The target is a bacterial peptidyl-prolyl cis-trans isomerase, an enzyme that speeds rotation about the peptide bond preceding proline.

Target sequence: MVAELFAADAPNTVNNFVFLANDGFYDDVIFHRVISGFMIQGGDPTGTGRGGPGYRFNDEPVTRPYDRGTLAMANAGPNTNGSQFFIMHADYPLPPNYTIFGKLTSGEDVVDAIAGAQTGANDRPVDPVAISGVTIAES

The site consists mostly of loops, where acidic side chains, arginines and exposed backbone lie among small hydrophobic patches. The binder is an antibody Fv, numbered sequentially along each chain.

Starting sequences: VH: QVQLQESGPGLVAPSQSLSITCTVSGFTRRLKLMNWVRQPPGKGLEWLGMIDALGNTDYNSALKSRLSISKDNSKSQVFLKMNSLHTDDTARYYCARLIQLKMGYWGQGTTLTVSS VL: DIVLTQSPASLSASVGETVTITCRASGNIDDFLAWYQQKQGKSPQLLVYSASRLEDGVPSRFSGSGSGTQYSLKINSLQPEDFGSYYCQHIYDPPYTFGGGTKLEIK

Backbone model:
């Protein structure tokens, strides 16, 4: 998968994602919650959905729709961003409560494959797919 | 292949401090979700604490005032420090790595005896 | 802190028998439960994670089950190498506590 990050829209969120990616924070982290027709969610190193980076930071304004391929931050209410994020599997009408920080430019077929995985309780894949690594490039 | 190896002083007097090192080999960039577990002779397993990729720690609630976990990514080492040792701290000390919902990598353990 | 209560604390059985060990949590742990085997003088070995998932290389005679606060490890057709101690552990929230253990002995 390749994504464009929206540093102008969400500078703090993009900086956080870049910091964690370059640190290796996301290496071997699973997509622990997967809902076909909606999104795939990961970015918790514990894989339980209850973890994060040990800090929280503020939301940034949402100025884009939650279209297929959008990258957005998961949260537990206002201003509770940590490390968990989701990628939209399909266009979905979410309220503007989840900071959008990027969009896929390629690899939507990889999202389709992950979203199609068999799931058990709490939308957890039976055989979770992990992120092998994240490479950050500036252009 | 990932391997974990603990090393420590073996024998320490009461009231002194313990420092045990877990050396990780066969692994790549960052030490993540490294756990410490101990087992007194003839007794069960006791979780001591954990350190995550960013250096955040969590500790056993009963022992947290005496425990400190730290790491050095450049040396691939995780450290357990315990202050104010008692004879009850005599145990085998293990490090273990939690990844993808499982704690599948364990060291062989190192024995600490606390005795005058 | 979530407390795990294992039962029985010890168990005698013969080769070929089927045994079940239980682990009860003081609060919901959402299937974030592991089972370990430990032979005398050795490190713990992971058998089951996520309540019911077998670790690679673990014989199919081992199985885990349960949900919420009640979990079990079942060993069908015991083999001589299965005697030892068994522990449950949760990874729901820190502290990642262990059960008190079950010693499985040959009858």
């Amino acid at each position: 998968m390749v994504a464009e990050l929206f540093a102008a829209d969400a500078p703090n969120t993009v900086n956080n994602f870049v910091f964690l990616a370059n640190d290796g924070f996301y290496d071997d982290v699973i997509f622990h919650r997967v809902i076909s027709g909606f999104m795939i969610q990961g970015g918790d190193p514990t894989g339980t959905g209850r973890g994060g980076p040990g800090y929280r930071f503020n939301d940034e304004p949402v100025t884009r729709p939650y279209d297929r391929g959008t990258l957005a931050m998961a949260n537990a209410g206002p201003n509770t961003n940590g490390s968990q994020f989701f990628i939209m599997h399909a266009d979905y009408p979410l309220p503007p409560n989840y900071t959008i920080f990027g969009k896929l430019t390629s690899g939507e077929d990889v999202v389709d494959a992950i979203a199609g995985a068999q799931t058990g309780a709490n939308d957890r894949p039976v055989d979770p797919v992990a992120i092998s690594g994240v490479t950050i490039a500036e252009s | 292949q990932v391997q974990l190896q603990e090393s420590g002083p073996g024998l320490v007097a009461p009231s002194q401090s313990l420092s045990i090192t877990c050396t990780v080999s066969g692994f790549t960039r960052r030490l993540k979700l490294m756990n410490w577990v101990r087992q007194p002779p003839g007794k069960g397993l006791e979780w001591l604490g954990m350190i995550d990729a960013l250096g955040n720690t969590d500790y056993n609630s009963a022992l947290k005032s005496r425990l400190s976990i730290s790491k050095d990514n450049s040396k691939s080492q995780v450290f357990l420090k315990m202050n104010s040792l008692h004879t009850d701290d005599t145990a085998r000390y293990y490090c273990a790595r939690l990844i993808q919902l499982k704690m599948g990598y364990w060291g062989q353990g190192t024995t600490l005896t606390v005795s005058s | 802190d979530i407390v795990l209560t294992q039962s029985p604390a010890s168990l005698s059985a013969s080769v070929g028998e089927t045994v079940t060990i239980t682990c009860r949590a003081s609060g919901n742990i959402d299937d974030f439960l592991a089972w370990y085997q430990q032979k005398q003088g050795k490190s713990p070995q992971l058998l089951v994670y996520s309540a019911s998932r077998l670790e690679d290389g673990v014989p199919s005679r081992f199985s885990g089950s349960g949900s919420g606060t009640q979990y079990s490890l079942k060993i069908n057709s015991l083999q001589p190498e299965d005697f030892g101690s068994y522990y449950c552990q949760h990874i729901y929230d820190p502290p990642y506590t262990f059960g008190g253990g079950t010693k499985l002995e040959i009858k």

The structures and binding effects described here are all computed predictions, not laboratory measurements. Each design is compared with the parent sequence, the best so far, and its mutations are kept only if it ranks better.

## Design 1: Heavy-chain 56, light-chain 93

The mutations are N to D at heavy-chain position 56 and D to A at light-chain position 93. N56 hydrogen-bonds to the backbone of target P53, while D93 forms a salt bridge with target R50. The design ranks far worse. Both interactions vanish, and heavy-chain L101 loses contact with target T48. Aspartate lacks asparagine's donor group and alanine has no charge, so either mutation could be responsible.

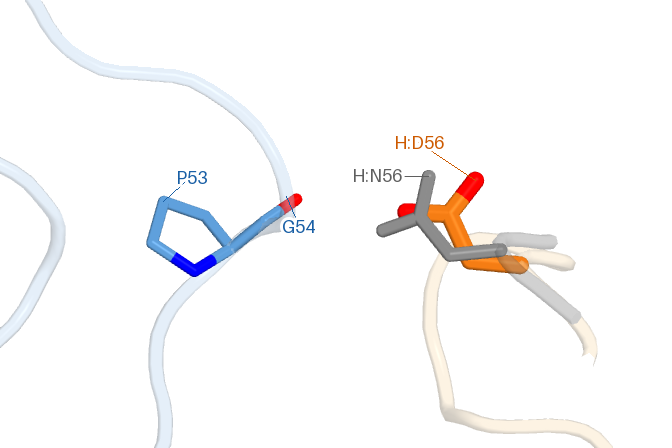
N to D at heavy-chain position 56 beside target P53 and G54, with the old side chain gray, the new one orange and target residues blue. In every panel, a dashed line is a polar contact in that particular model; the description keeps to bonds found in a majority of the models.

## Design 2: Heavy-chain 101

In CDR-H3, L to M at position 101 replaces a leucine resting against target I30, G47 and T48. The modelled interaction gets weaker. Methionine gives up target T48 while gaining contact with R124 and a backbone hydrogen bond with T46. A branched side chain may fit this patch better than a flexible, linear one.

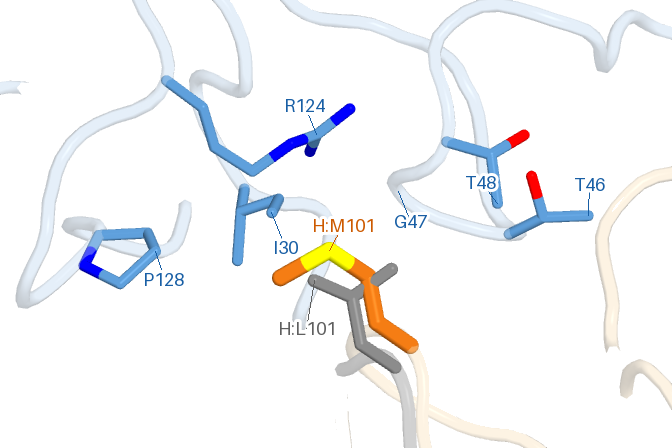
L to M at heavy-chain position 101, with target I30, G47, T48 and R124.

## Design 3: Heavy-chain 27

The mutation F to M at position 27 alters a CDR-H1 residue that has no lasting contact with the target. The rank hardly moves. Methionine also stays out of the interface, which probably explains the tolerance.

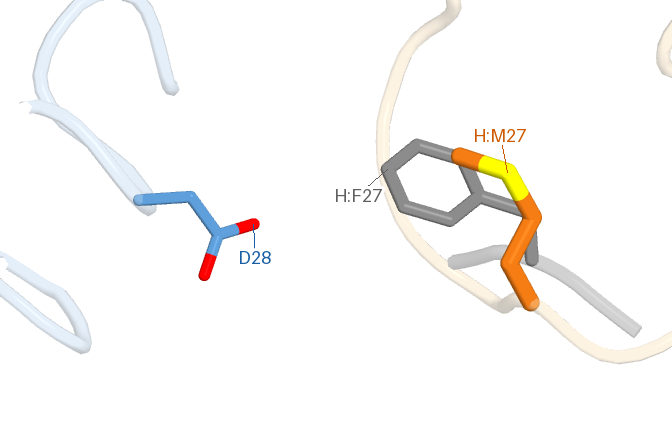
F to M at heavy-chain position 27, near target D28.

## Design 4: Heavy-chain 27 again

With F to Y at position 27, the same noncontacting ring acquires a hydroxyl. The predicted effect is neutral. Tyrosine only grazes target D28, apparently too lightly to matter.

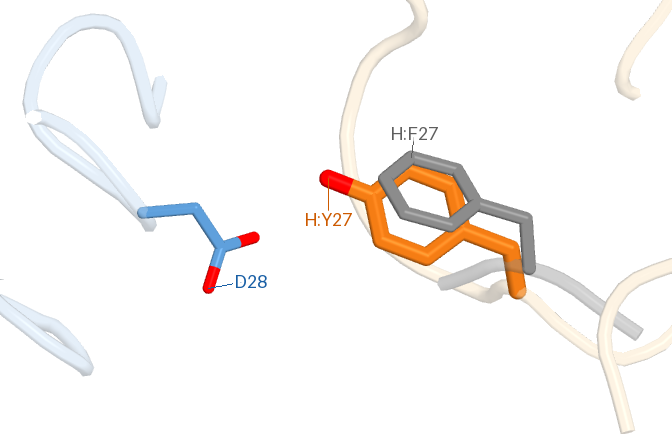
F to Y at heavy-chain position 27, near target D28.

## Design 5: Heavy-chain 29 and 33

CDR-H1 receives R to L at position 29 and L to I at position 33. R29 pairs with target D27, and L33 lies against target P45 and T46. The predicted effect is strongly negative. The antibody can no longer be placed reliably, so its new contacts are unknown. Losing the salt bridge is a plausible cause, but this design cannot separate the mutations.

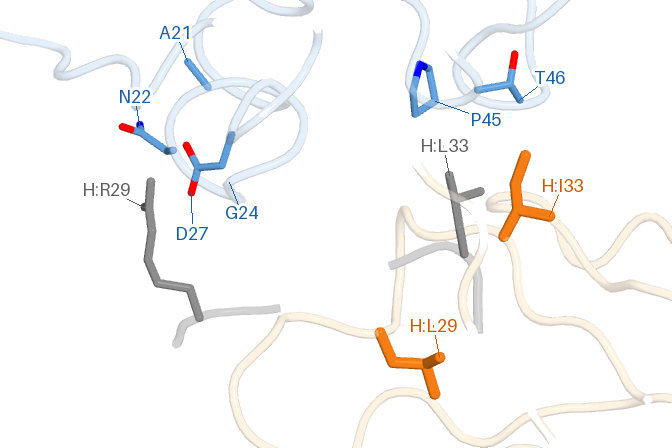
Heavy-chain R to L at position 29 and L to I at position 33, with target D27, P45 and T46.

## Design 6: Heavy-chain 54 and 99

L to N at position 54 accompanies I to H at position 99. L54, in CDR-H2, sits among target F19, L20, F25 and P53, while I99 touches target D28. This design ranks worse. N54 keeps target F25 and bonds to the P53 backbone, and H99 still meets D28. One hydrogen bond probably compensates poorly for the lost hydrophobic packing, although the histidine may also contribute.

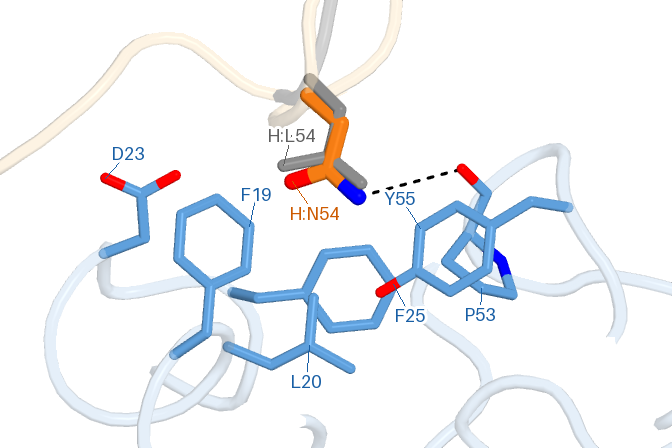
L to N at heavy-chain position 54, with target F19, L20, F25 and P53.

## Design 7: Heavy-chain 100, light-chain 32

Here Q to S at heavy-chain position 100 joins F to L at light-chain position 32. Q100 bonds to the backbone of target D28 and touches I30, while F32 covers target T48 and R124. The modelled interaction is essentially unchanged. S100 adds hydrogen bonds with the target backbone at I30 and P45, whereas L32 loses target R124. A gain and a loss may cancel, or both may be small.

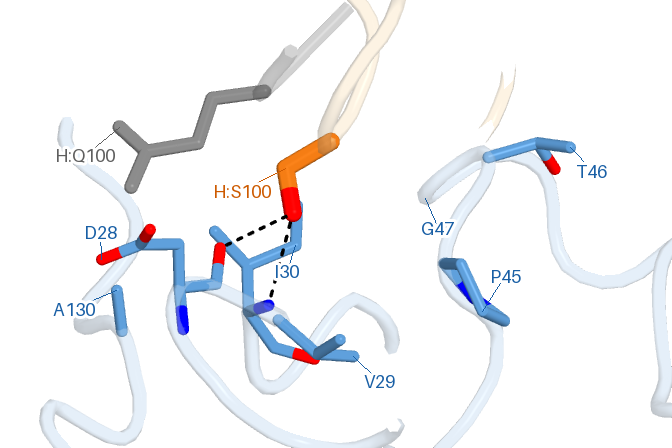
Q to S at heavy-chain position 100, with target D28, I30 and P45.

## Design 8: Heavy-chain 29

R to L at position 29 now appears alone, removing the partner of target D27. The modelled interaction gets much weaker, and again no dependable pose emerges. This mutation suffices to produce a drop like that in design 5, suggesting that the salt bridge anchors the antibody.

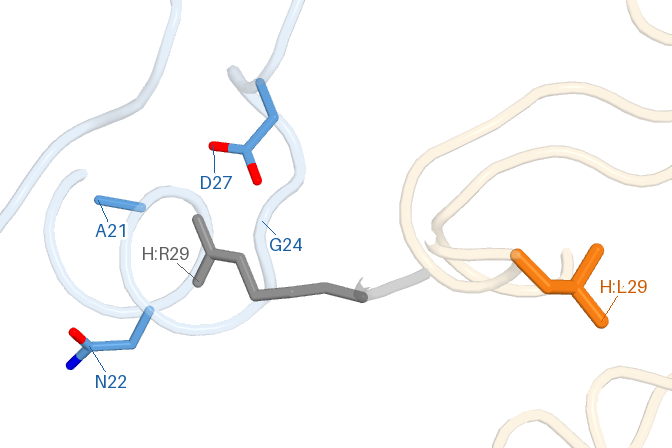
R to L at heavy-chain position 29, superimposed on the parent's pose, with target G24 and D27.

## Design 9: Light-chain 32

In CDR-L1, F to D at position 32 puts a carboxylate where a ring contacts target T48 and R124. The predicted effect is negative. Yet D32 forms salt bridges with target R50 and R124, and light-chain D30 also pairs with R50. These charge pairs may not repay the cost of shedding water and losing nonpolar packing.

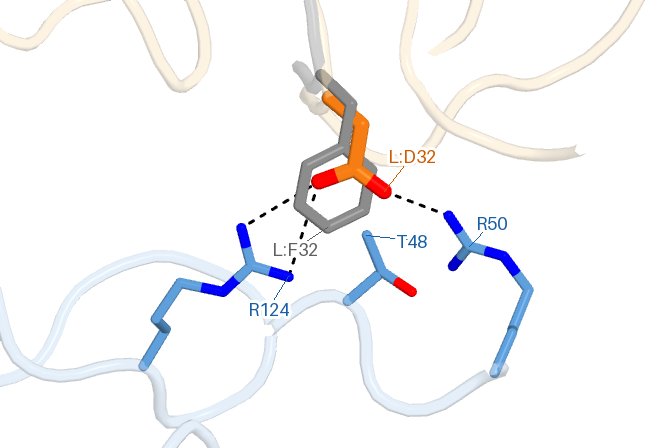
F to D at light-chain position 32, with target T48, R50 and R124.

## Design 10: Light-chain 96

Y to R at position 96 replaces a CDR-L3 tyrosine that only brushes target T46. The result ranks worse than the parent sequence. Arginine touches T46 just as lightly, and light-chain D93 gains packing against target R50, so the contacts do not explain the decline.

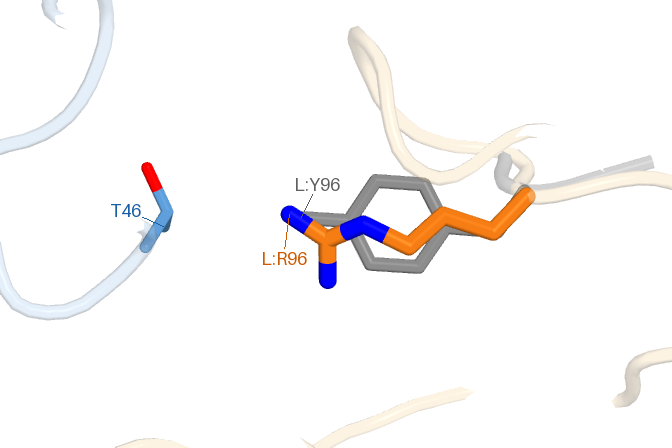
Y to R at light-chain position 96, near target T46.

## Design 11: Heavy-chain 30

R to N at position 30 shortens a CDR-H1 residue that engages target D23 through packing, a salt bridge and a hydrogen bond to its backbone. The modelled interaction gets stronger, and N30 enters the parent sequence. Asparagine merely skims target D23 and G24, so new contacts do not account for the gain. Holding the long arginine in place may cost more than its bonds return.

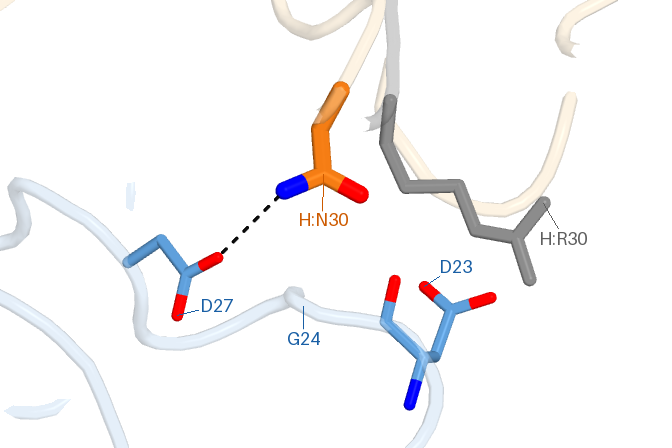
R to N at heavy-chain position 30, with target D23, G24 and D27.

## Design 12: Heavy-chain 100

Q to S at position 100 returns by itself, replacing the glutamine that contacts target D28 and I30. It ranks about level with the parent sequence. S100 again adds hydrogen bonds with the backbone of target I30 and P45, while heavy-chain K32 loses one to target F25. The new bonds may largely replace ones otherwise made with water.

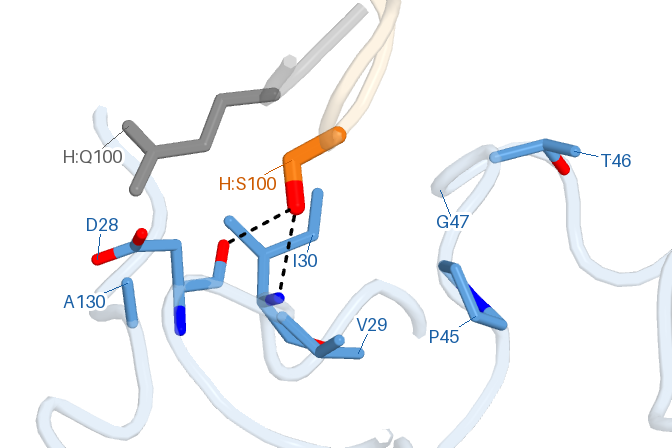
Q to S at heavy-chain position 100, with target D28, I30, P45 and T46.

## Design 13: Heavy-chain 29 again

R to F at position 29 substitutes a ring for the arginine that lies against target G24 and pairs with D27. The design ranks far worse. Phenylalanine finds no stable contact. Together with the leucine result, this suggests that hydrophobic bulk cannot replace the positive charge.

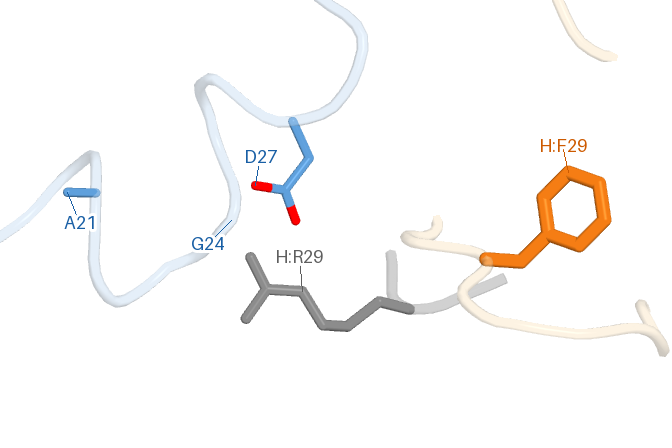
R to F at heavy-chain position 29, with target A21, G24 and D27.

## Design 14: Heavy-chain 30 again

N to S at position 30 trims the residue lightly touching target D23 and G24. The predicted effect is negligible, so N30 stays. Serine rests against D23, and either small polar side chain seems to serve here.

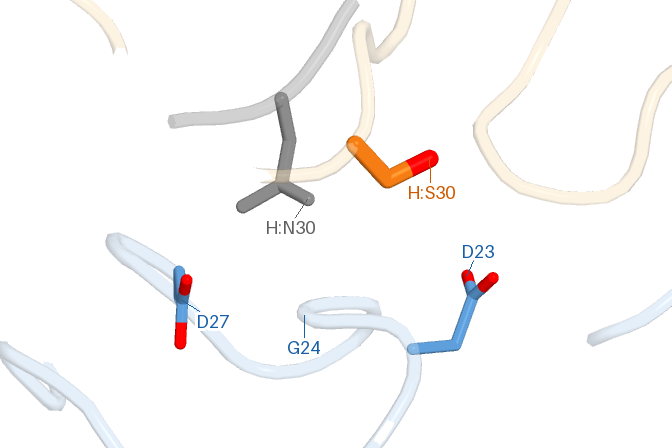
N to S at heavy-chain position 30, with target D23 and G24.

## Design 15: Heavy-chain 52

In CDR-H2, D to W at position 52 replaces an aspartate with no persistent target contact. The predicted effect is positive, and W52 is carried forward. Tryptophan reaches target P45, T46 and G51, and heavy-chain L54 gains target Y55, although heavy-chain N56 loses its bond to target P53. The broad indole probably covers loop surface that aspartate leaves open.

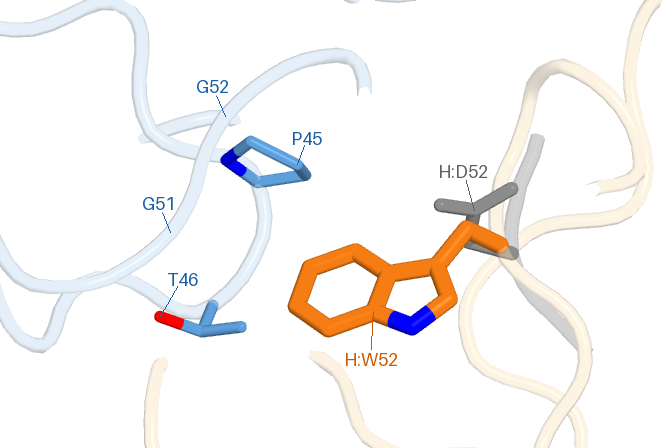
D to W at heavy-chain position 52, with target P45, T46 and G51.

## Design 16: Heavy-chain 27 and 100

F to L at position 27 is combined with Q to S at position 100. F27 lies outside the interface, while Q100 meets target D28 and I30. The pair ranks better, and both mutations join the parent sequence. L27 remains out of contact, S100 adds its bonds with target I30 and P45, and heavy-chain R97 gains a salt bridge with target D28. Serine alone is neutral in an earlier parent and leucine is untested alone, so neither can take the credit. Together, perhaps helped by heavy-chain W52, they may let the loops settle differently.

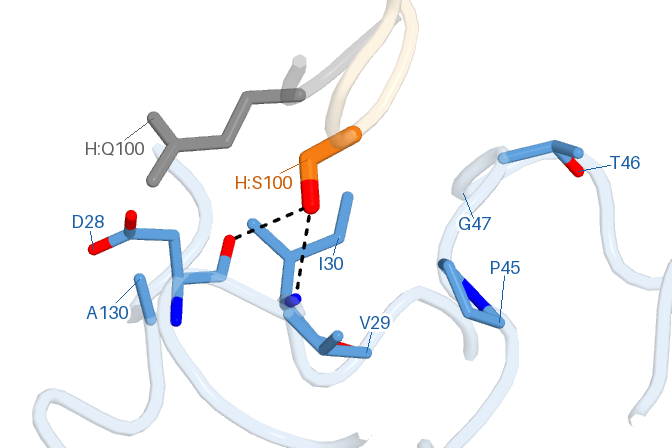
Q to S at heavy-chain position 100, beside target D28, V29, I30 and P45.

## Design 17: Heavy-chain 101, light-chain 53

The mutations are L to I at heavy-chain position 101 and R to G at light-chain position 53. L101 contacts target I30, G47 and T48, while R53 touches target V126 and bonds to its backbone. The modelled interaction holds steady, and neither mutation is kept. Isoleucine preserves leucine's contacts and glycine loses V126, which suggests that this contact is dispensable, unless the two effects offset each other.

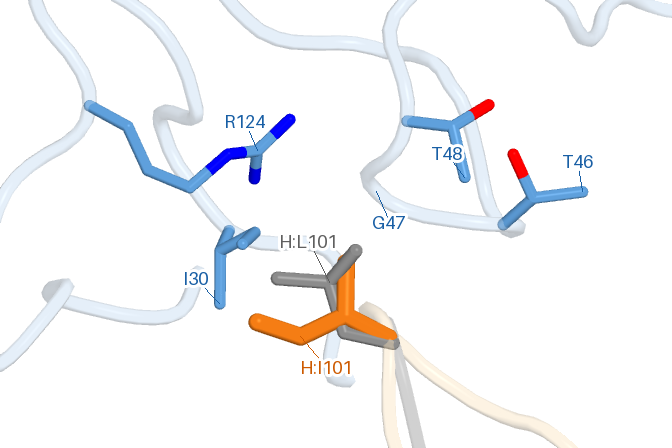
L to I at heavy-chain position 101, with target I30, G47 and T48.

## What the target wants

Design 16 is the best overall and ranks far better than the start, with a confidently predicted interface. Its mutations are all in the heavy chain: F to L at position 27, R to N at position 30, D to W at position 52 and Q to S at position 100.

Final sequences: VH: QVQLQESGPGLVAPSQSLSITCTVSGLTRNLKLMNWVRQPPGKGLEWLGMIWALGNTDYNSALKSRLSISKDNSKSQVFLKMNSLHTDDTARYYCARLISLKMGYWGQGTTLTVSS VL: DIVLTQSPASLSASVGETVTITCRASGNIDDFLAWYQQKQGKSPQLLVYSASRLEDGVPSRFSGSGSGTQYSLKINSLQPEDFGSYYCQHIYDPPYTFGGGTKLEIK

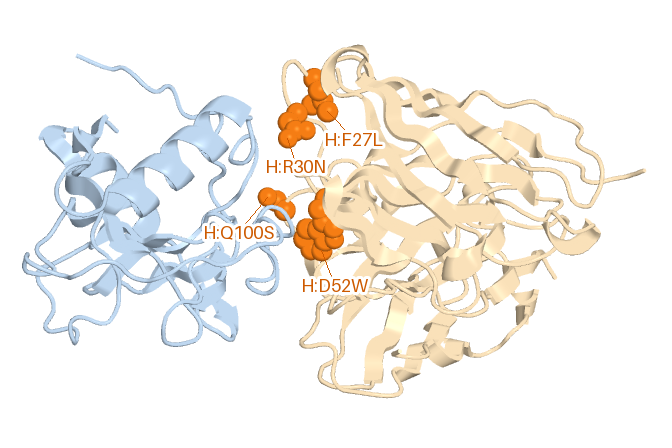
The final complex, with the target pale blue, the binder pale orange and side chains that differ from the start as orange spheres.

In the heavy chain, the predictions most clearly favor arginine at position 29, facing target D27, with a small polar neighbor at position 30. They also favor hydrophobic cover: tryptophan at 52 over target T46 and G51, leucine at 54 against target F19 and P53, and a branched aliphatic residue at 101 on target I30, G47 and T48. Heavy-chain K32 and S100 bond to the target's backbone, though serine ranks better only alongside L27 in the parent carrying W52.

In the light chain, the favored arrangement has a nonpolar residue at position 32, with Y92 and D93 engaging target R50.

The predictions argue against a hydrophobic residue at heavy-chain 29, methionine at heavy-chain 101, aspartate at light-chain 32 and arginine at light-chain 96. They also disfavor heavy-chain D56 combined with light-chain A93, and heavy-chain N54 combined with H99. On this surface, extra salt bridges or hydrogen bonds do not by themselves ensure stronger predicted binding.